Designing a nanobody against a THUMP domain

How does a protein grip a surface made largely of amides and charges, which water already satisfies? It must replace the hydrogen bonds that water gives up and cover whatever greasy patches lie between them. That is the problem posed by a site of helices and loops on the THUMP domain of the probable tRNA sulfurtransferase from Mycoplasmopsis pulmonis.

Target sequence: DEFLDKLKFIPGISSFSPVKVCEKKLENIQQEVLEETQKNTNEFTKTFKIISRRSDKNFELNSLEMNNYFGSLILKNFELKVDVKKPDLNINIEVGRHHAFVFCKI

Starting nanobody (VHH): QLQLVESGGGLVQAGGSMRLSCAASGSGRMFFAGWHRQAPGKQRELVAAIGARGTTYDDSVKGRFTISRDNTKNTVYLQMNSLKVEDTAVYYCARLRPLRNEPDYWGQGTQVTVSS

Folding the sequences together gives this model.
């Protein structure tokens, strides 16, 4: 996928988690989002931001809807707060033509 | 990487109480966690789990054991009351996959021995 290839070539980026690939279904994406969030938090992680992109424009949620859905999911399941300016944790979700991709940037 | 260290095990008389602790350090938090136990010659079994939907317990320990979590210390506890000889086992702390009772990381275990 072009998106994954671009990540490999960004010099100086050392805080990305490994990219997780899953089926392009909401239930699969939310499971990966929850798992990656738990794995990539530490005692200093208090705030988060959802960063959503979709190259598949036919996906059932647009980017705003994805941000709201997954933001609510994180708030419901973790003791974290939203901070759109200086988040401790960036939770990235990319929906491509065939798969979805989830990764965190700290 | 995540490191789980159990403590609080040992010898206790039947009817007694014991509190196990599981301190987590490194990357990752223990928002979804569980305690499992393995008696000699038996399979490891889930005893208690804690997550966003609250807690779950094996029927054999309901009313006697309580799982809890201190998020500020990234520590999970198992309070064990009214202990029985059949509770004798190695107790393992585990991080669980969110919304599932499947461990994705294990501690090394702590022995609990209940004498009659």

Numbering is sequential along each chain and follows no antibody scheme. Every structure here, and every verdict on whether a mutation helps, harms or maintains binding, is computed rather than measured.

At the start, the binder's CDR1 loop lies against target Gln38, Thr41, Asn42 and Asn77 to Glu79, while CDR3 follows the target helix bearing Gln31, Leu34, Glu35 and Gln38. Each step mutates the incumbent, the best design so far, and a mutation is carried forward only if it ranks better.

1. What does R95W do in CDR3, where the binder's Arg95 rests against target Gln38? The design ranks worse. Tryptophan still meets Gln38 and also reaches target Lys39, which gains a hydrogen bond from binder Ser27 and a salt bridge with binder Asp104. These added contacts do not explain the decline.

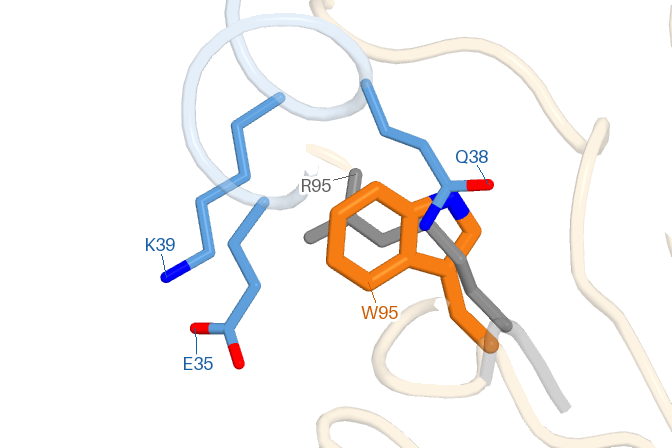
R95W beside target Glu35, Gln38 and Lys39, with the old side chain gray, the new one orange and target residues blue. Here and below, any dashes link polar atoms that lie close in one sampled model; a bond that most other predictions lack is treated as absent in the text.

2. The binder's Leu96 bonds to target Gln38 only through its backbone, so does L96V matter? The modelled interface deteriorates sharply. The backbone bond survives, although binder Phe31 loses touch with target Glu79. Valine is shorter and branches next to the main chain, so it may support the shape of CDR3 less well.

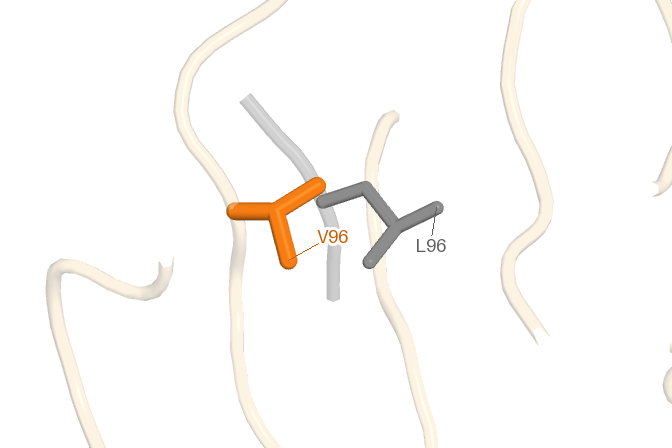
L96V, with no target residue near enough to draw.

3. In CDR1, Phe32 lies against target Gln38, Asn77 and Phe78, with a backbone hydrogen bond to Gln38. How does F32T fare? It is far inferior by the score, and the binder can no longer be placed reliably. A small polar side chain probably cannot fill the space the ring occupies.

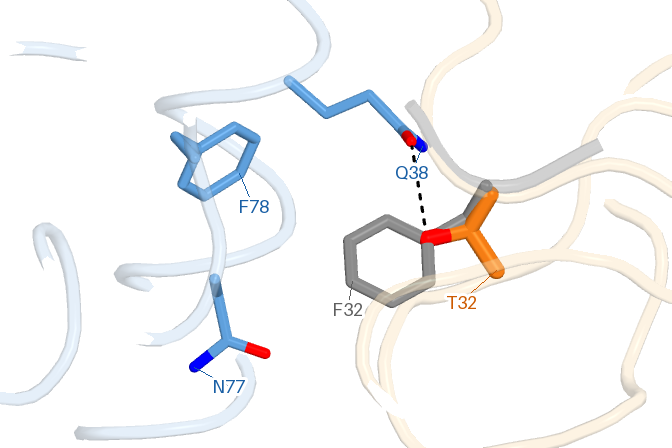
F32T with target Gln38, Asn77 and Phe78.

4. What about M30Q, at a CDR1 methionine that only grazes target Gln38? The variant is expected to be a weaker binder. Glutamine touches just as lightly, but contacts shift elsewhere: binder Asn71 and Leu99 gain some, while binder Gly28, Phe31 and Ala52 lose some. Methionine may therefore help to set the loop's position.

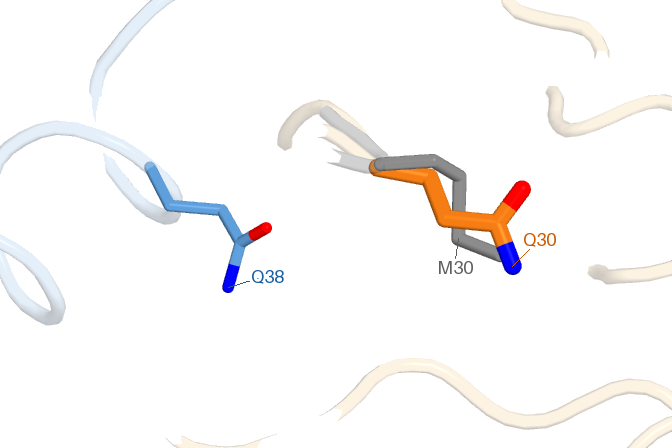
M30Q near target Gln38, with the old binder overlaid on the new pose.

5. The binder's Gly28 pairs backbone to backbone with target Thr41. What follows when G28K gives it a side chain? The modelled interface deteriorates. Lysine bonds to the backbone of target Lys39 instead, and although binder Ser27 and Phe31 gain contacts, binder Arg29 loses its main-chain bond to target Gln38. Glycine may permit a better alignment of the backbones.

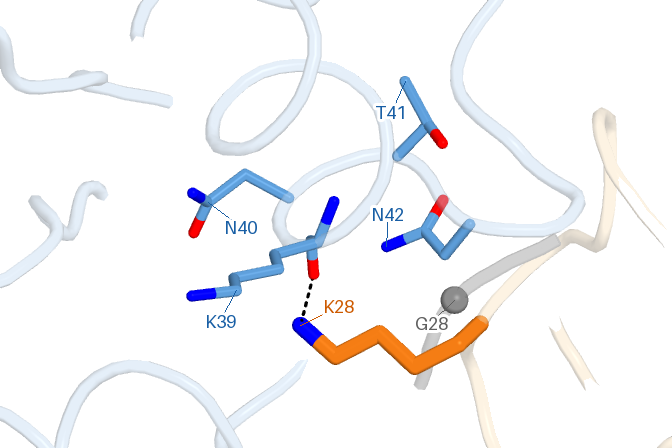
G28K near target Lys39, Asn40, Thr41 and Asn42, with the old binder overlaid on the new pose.

6. Pro98 in CDR3 sits against target Leu34, Glu35 and Gln38, its backbone bonded to target Gln31. Is P98L a fair exchange of nonpolar residues? It ranks far worse, and no dependable model of the complex emerges. Proline's compact ring probably both fits the helix surface and restrains the loop.

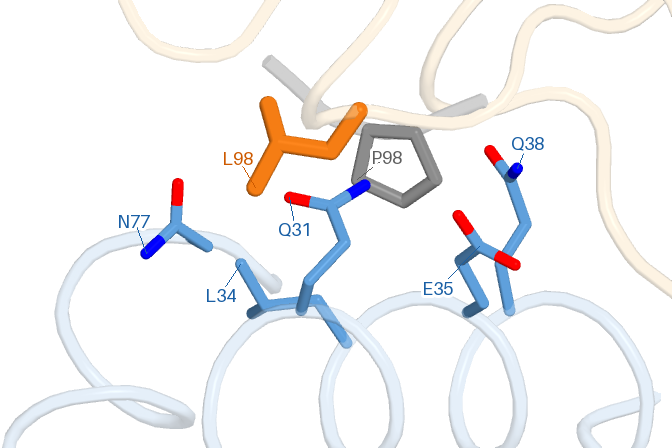
P98L overlaid on the earlier design's pose, with target Gln31, Leu34, Glu35, Gln38 and Asn77.

7. Further along CDR3, Arg100 leans on target Gln31. Where does R100H land? It is inferior to the incumbent by the score. Histidine keeps the contact, while target Glu79 now packs against binder Asn71 in place of binder Phe31. Length or charge may matter, but the contacts give no clear cause.

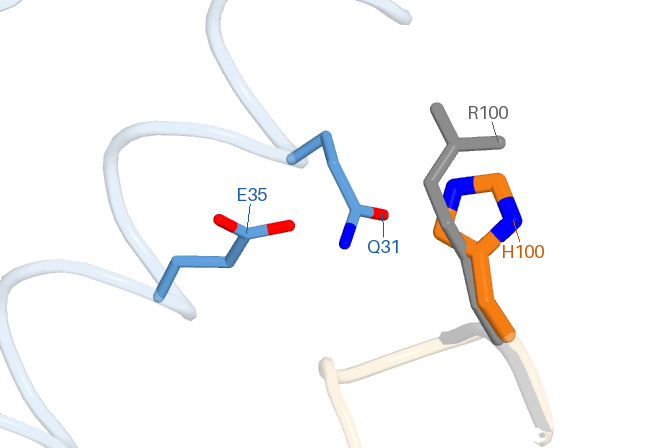
R100H near target Gln31 and Glu35, with the old binder overlaid on the new pose.

8. Arg29 in CDR1 pairs its backbone with that of target Gln38, lies along target Thr41 and Asn42, and bonds to the Asn42 backbone. What does R29Y bring? The design ranks worse. Tyrosine adds a main-chain bond to Thr41 and touches target Glu43, but gives up the bond to Asn42. A rigid ring may be poorly suited to reaching backbone groups further along this target loop.

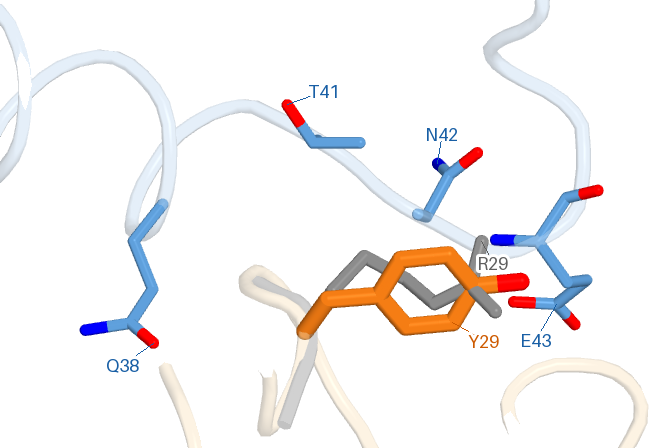
R29Y with target Gln38, Thr41, Asn42 and Glu43.

9. Suppose the same arginine, stretched along target Thr41 and Asn42, becomes a small amide: how does R29N do? It is expected to bind more weakly. Asparagine gathers its contacts around target Gln38 and Thr41, with new hydrogen bonds to Thr41, and leaves Asn42 altogether. It may simply be too short.

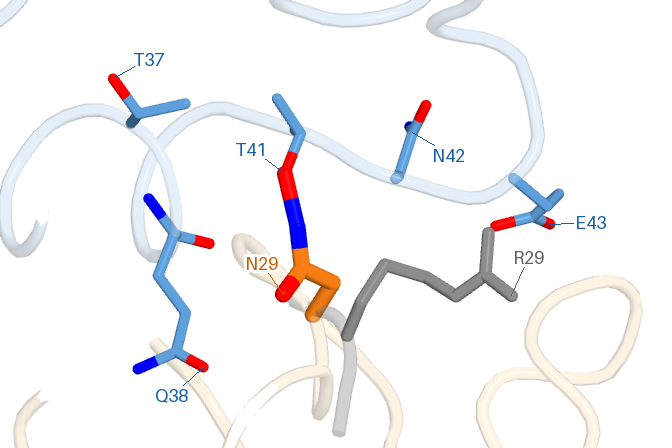
R29N with target Thr37, Gln38, Thr41, Asn42 and Glu43.

10. The binder's Phe31 covers target Phe78 and Glu79, and its backbone bonds to target Gln38. What happens with F31R? The ranking is about the same, so the incumbent stays. Arginine retains Gln38 and Phe78 and bonds to the backbone of target Asn77, but it leaves Glu79, and binder Phe32 parts from Phe78. The polar gain may offset the lost packing.

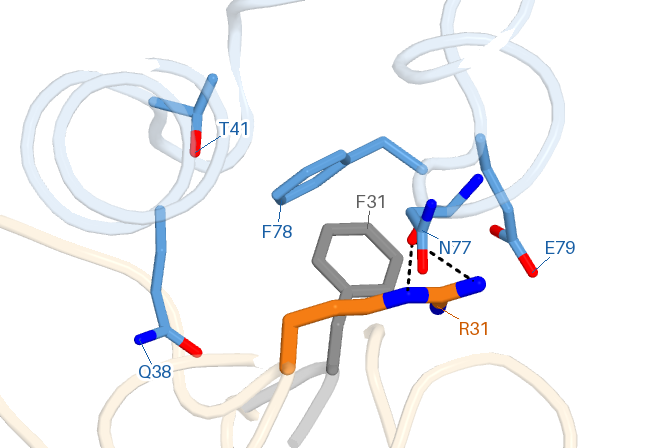
F31R with target Gln38, Thr41, Asn77, Phe78 and Glu79.

11. Ser27 in CDR1 merely brushes target Lys39. Does S27N make a difference? The variant is roughly level by the score and is not kept. Asparagine reaches target Phe9, but that contact, probably peripheral, seems to be worth little.

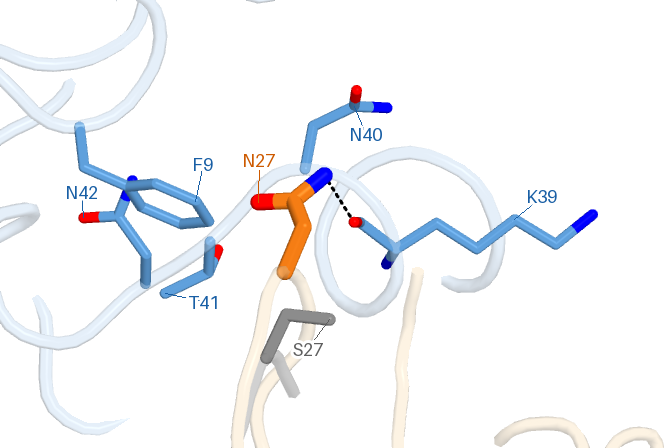
S27N with target Phe9, Lys39, Asn40, Thr41 and Asn42.

12. Leu99 in CDR3 meets target Leu34. What is the effect of L99D? The modelled interface deteriorates greatly. Aspartate hardly reaches target Gln30 and Leu34, and packing on target Glu79 passes from binder Phe31 to binder Asn71. The likely cost is the hydrophobic contact between leucines, which a short, charged side chain cannot supply.

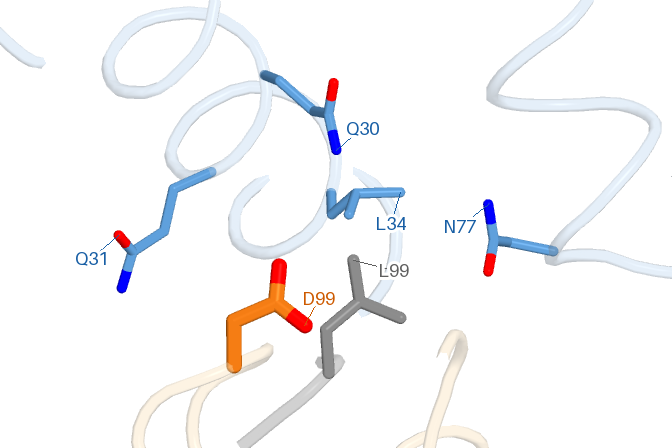
L99D with target Gln30, Gln31, Leu34 and Asn77.

13. Return to binder Leu96 and its backbone bond to target Gln38: what of L96T? It ranks far worse. The bond persists, binder Ser27 and Asn71 gain contacts, and binder Phe31 loses target Glu79. Threonine shares valine's short, branched shape, which strengthens the inference that leucine supports the loop from within.

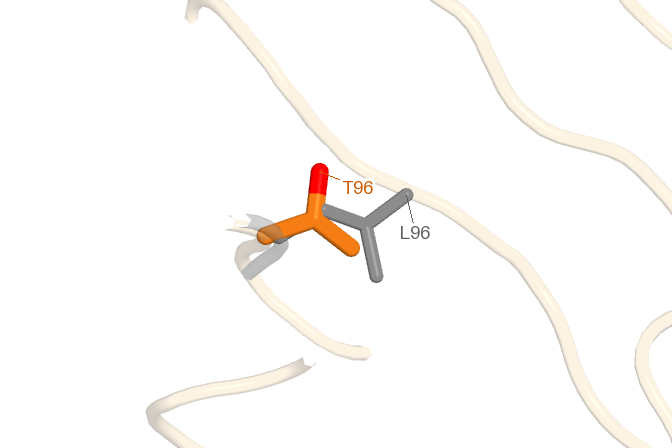
L96T, with the old binder overlaid on the new pose and no target residue near enough to draw.

14. And if binder Leu99, the partner of target Leu34, takes an uncharged side chain through L99T? A much weaker binder is expected. Threonine only skims target Gln31 and Leu34, and binder Gly28, Ala52 and Pro98 lose contacts. Since threonine and aspartate both fare badly, lost nonpolar bulk is a better explanation than charge alone.

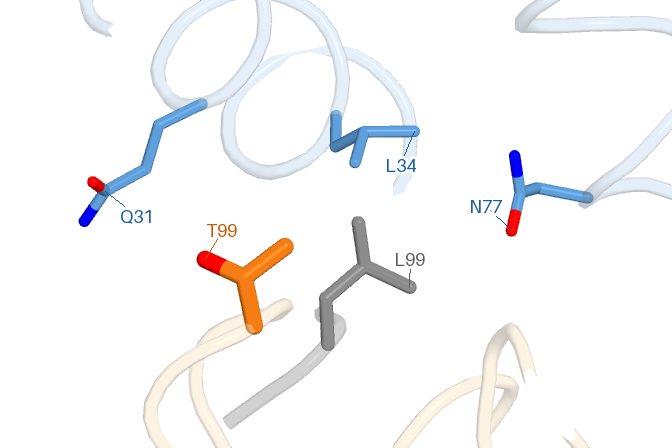
L99T with target Gln31, Leu34 and Asn77.

15. What comes of reversing a charge with R95D, where the binder's arginine lies on target Gln38? The result is far inferior by the score, with no trustworthy placement of the binder. Nearby target Lys39 might seem to invite an acid, but the loss of arginine's length or positive charge apparently matters more.

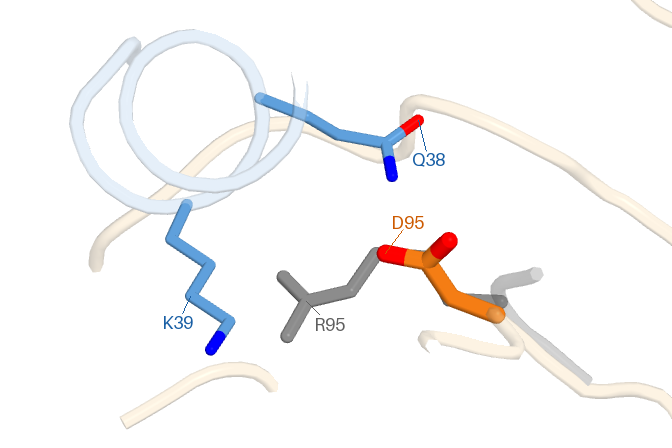
R95D overlaid on the earlier design's pose, with target Gln38 and Lys39.

16. How does F31W play out, enlarging the binder ring that lies on target Phe78 and Glu79? The modelled interface improves, and this design becomes the incumbent. Tryptophan preserves those contacts and the backbone bond to target Gln38, while also packing against Gln38 and hydrogen bonding to target Thr41. Indole, a broad ring system carrying an NH donor, probably suits this partly polar patch.

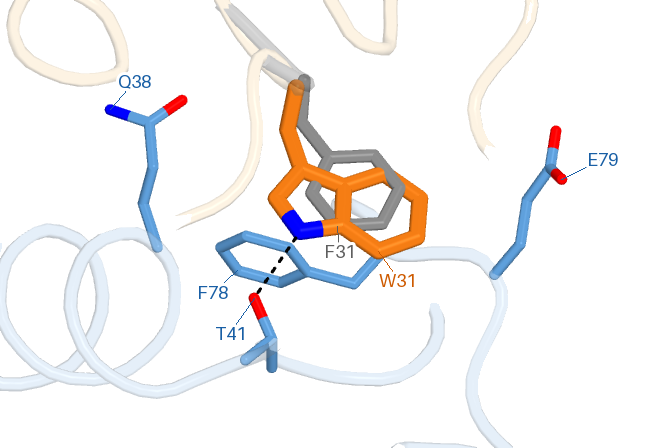
F31W with target Gln38, Thr41, Phe78 and Glu79.

17. With Trp31 in the binder, what does F32Y do to the neighbouring ring, set among target Gln38, Asn77 and Phe78? The ranking holds about steady, and phenylalanine stays. Tyrosine keeps the Gln38 contacts but trades packing on Asn77 and Phe78 for hydrogen bonds to Asn77. Set beside F32T, this suggests that the aromatic ring is what counts.

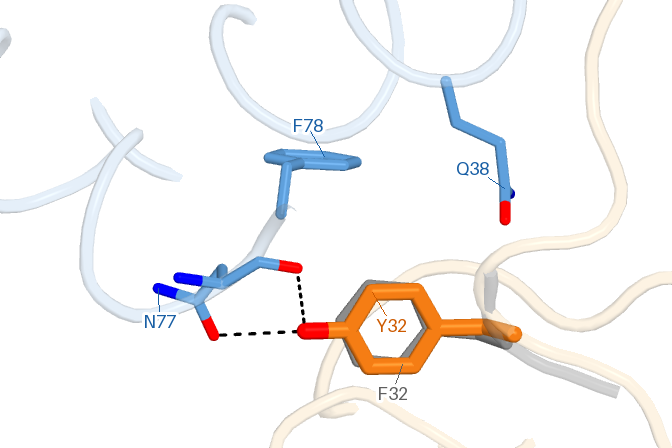
F32Y with target Gln38, Asn77 and Phe78.

18. What if R95G removes the binder side chain that rests on target Gln38? The design ranks far worse, and its position on the target becomes uncertain. Tryptophan costs less here than aspartate or glycine, so a long or bulky side chain seems necessary, perhaps to cover Gln38 or to brace CDR3.

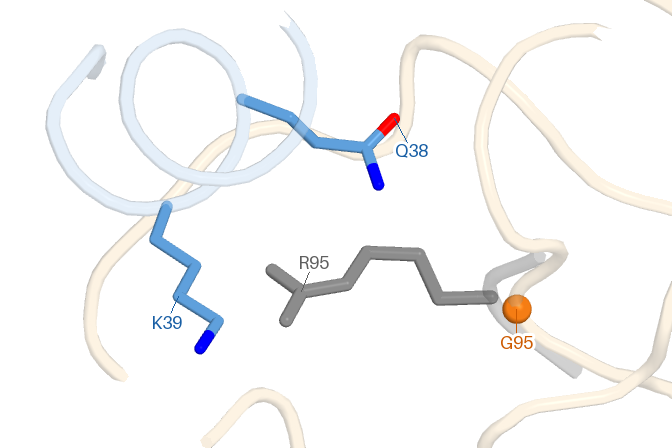
R95G with target Gln38 and Lys39.

19. In the incumbent, binder Arg29 pairs backbones with target Gln38 and Thr41, touches target Thr41, Asn42 and Glu43, and bonds to the Asn42 backbone. How does R29Q compare? It is superior by the score and becomes the incumbent. Glutamine keeps the backbone pairing and the packing on Thr41 and Asn42, and bonds to the backbone of Glu43 instead. Longer than asparagine and more flexible than tyrosine, it may place its polar tip better, although those mutations were tried without Trp31.

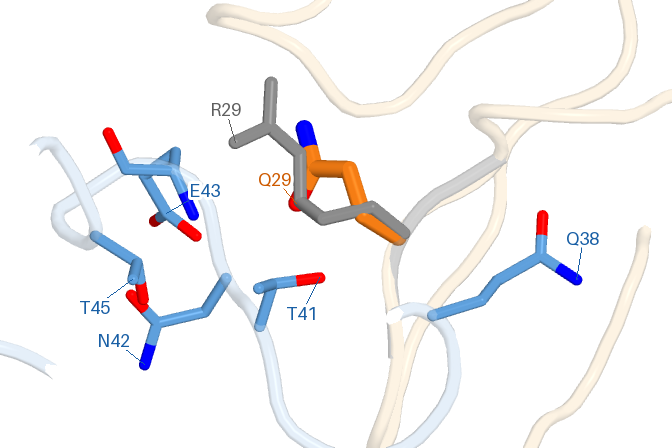
R29Q with target Gln38, Thr41, Asn42, Glu43 and Thr45.

The best design overall is R29Q/F31W, which ranks far better than the start and has a confidently predicted interface. In that model, binder Gly28 pairs with the backbone of target Lys39, and Arg69 of the binder's framework forms a salt bridge with target Glu79.

Final sequence: QLQLVESGGGLVQAGGSMRLSCAASGSGQMWFAGWHRQAPGKQRELVAAIGARGTTYDDSVKGRFTISRDNTKNTVYLQMNSLKVEDTAVYYCARLRPLRNEPDYWGQGTQVTVSS

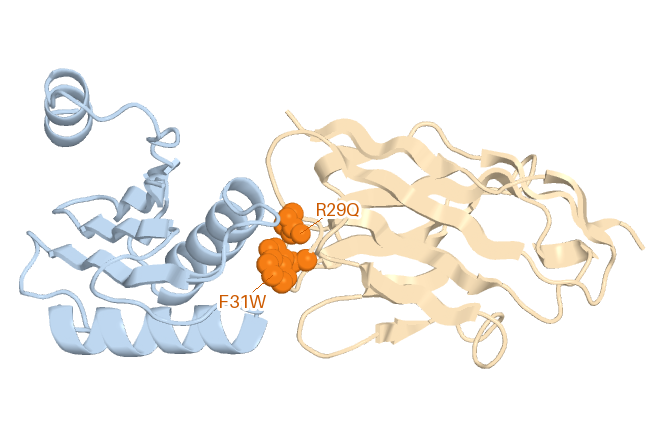
The whole final complex, with the target pale blue, the binder pale orange and the side chains changed by R29Q/F31W as orange spheres.

So what does this target want? The predictions favor a binder that surrounds target Gln38 with backbone hydrogen bonds, from binder positions 29, 31, 32 and 96. In CDR1 they favor glutamine at 29 to reach the target loop's backbone, tryptophan at 31 to combine packing with a hydrogen bond, and phenylalanine or tyrosine at 32. In CDR3 they favor keeping Arg95 against target Gln38, Pro98 against the helix, Leu99 against target Leu34 and Arg100 against target Gln31. Binder Arg97 makes a salt bridge with target Glu35, but its worth is untested.

The predictions most strongly disfavor small side chains at binder positions 32, 95, 96 and 99, and leucine in place of Pro98. They also argue for keeping binder Gly28 and Met30, which, like Leu96, may shape the loops while offering the target little or no side-chain contact. Extra contacts alone are a poor guide: the favored mutations make new polar bonds while preserving the backbone bonds around target Gln38.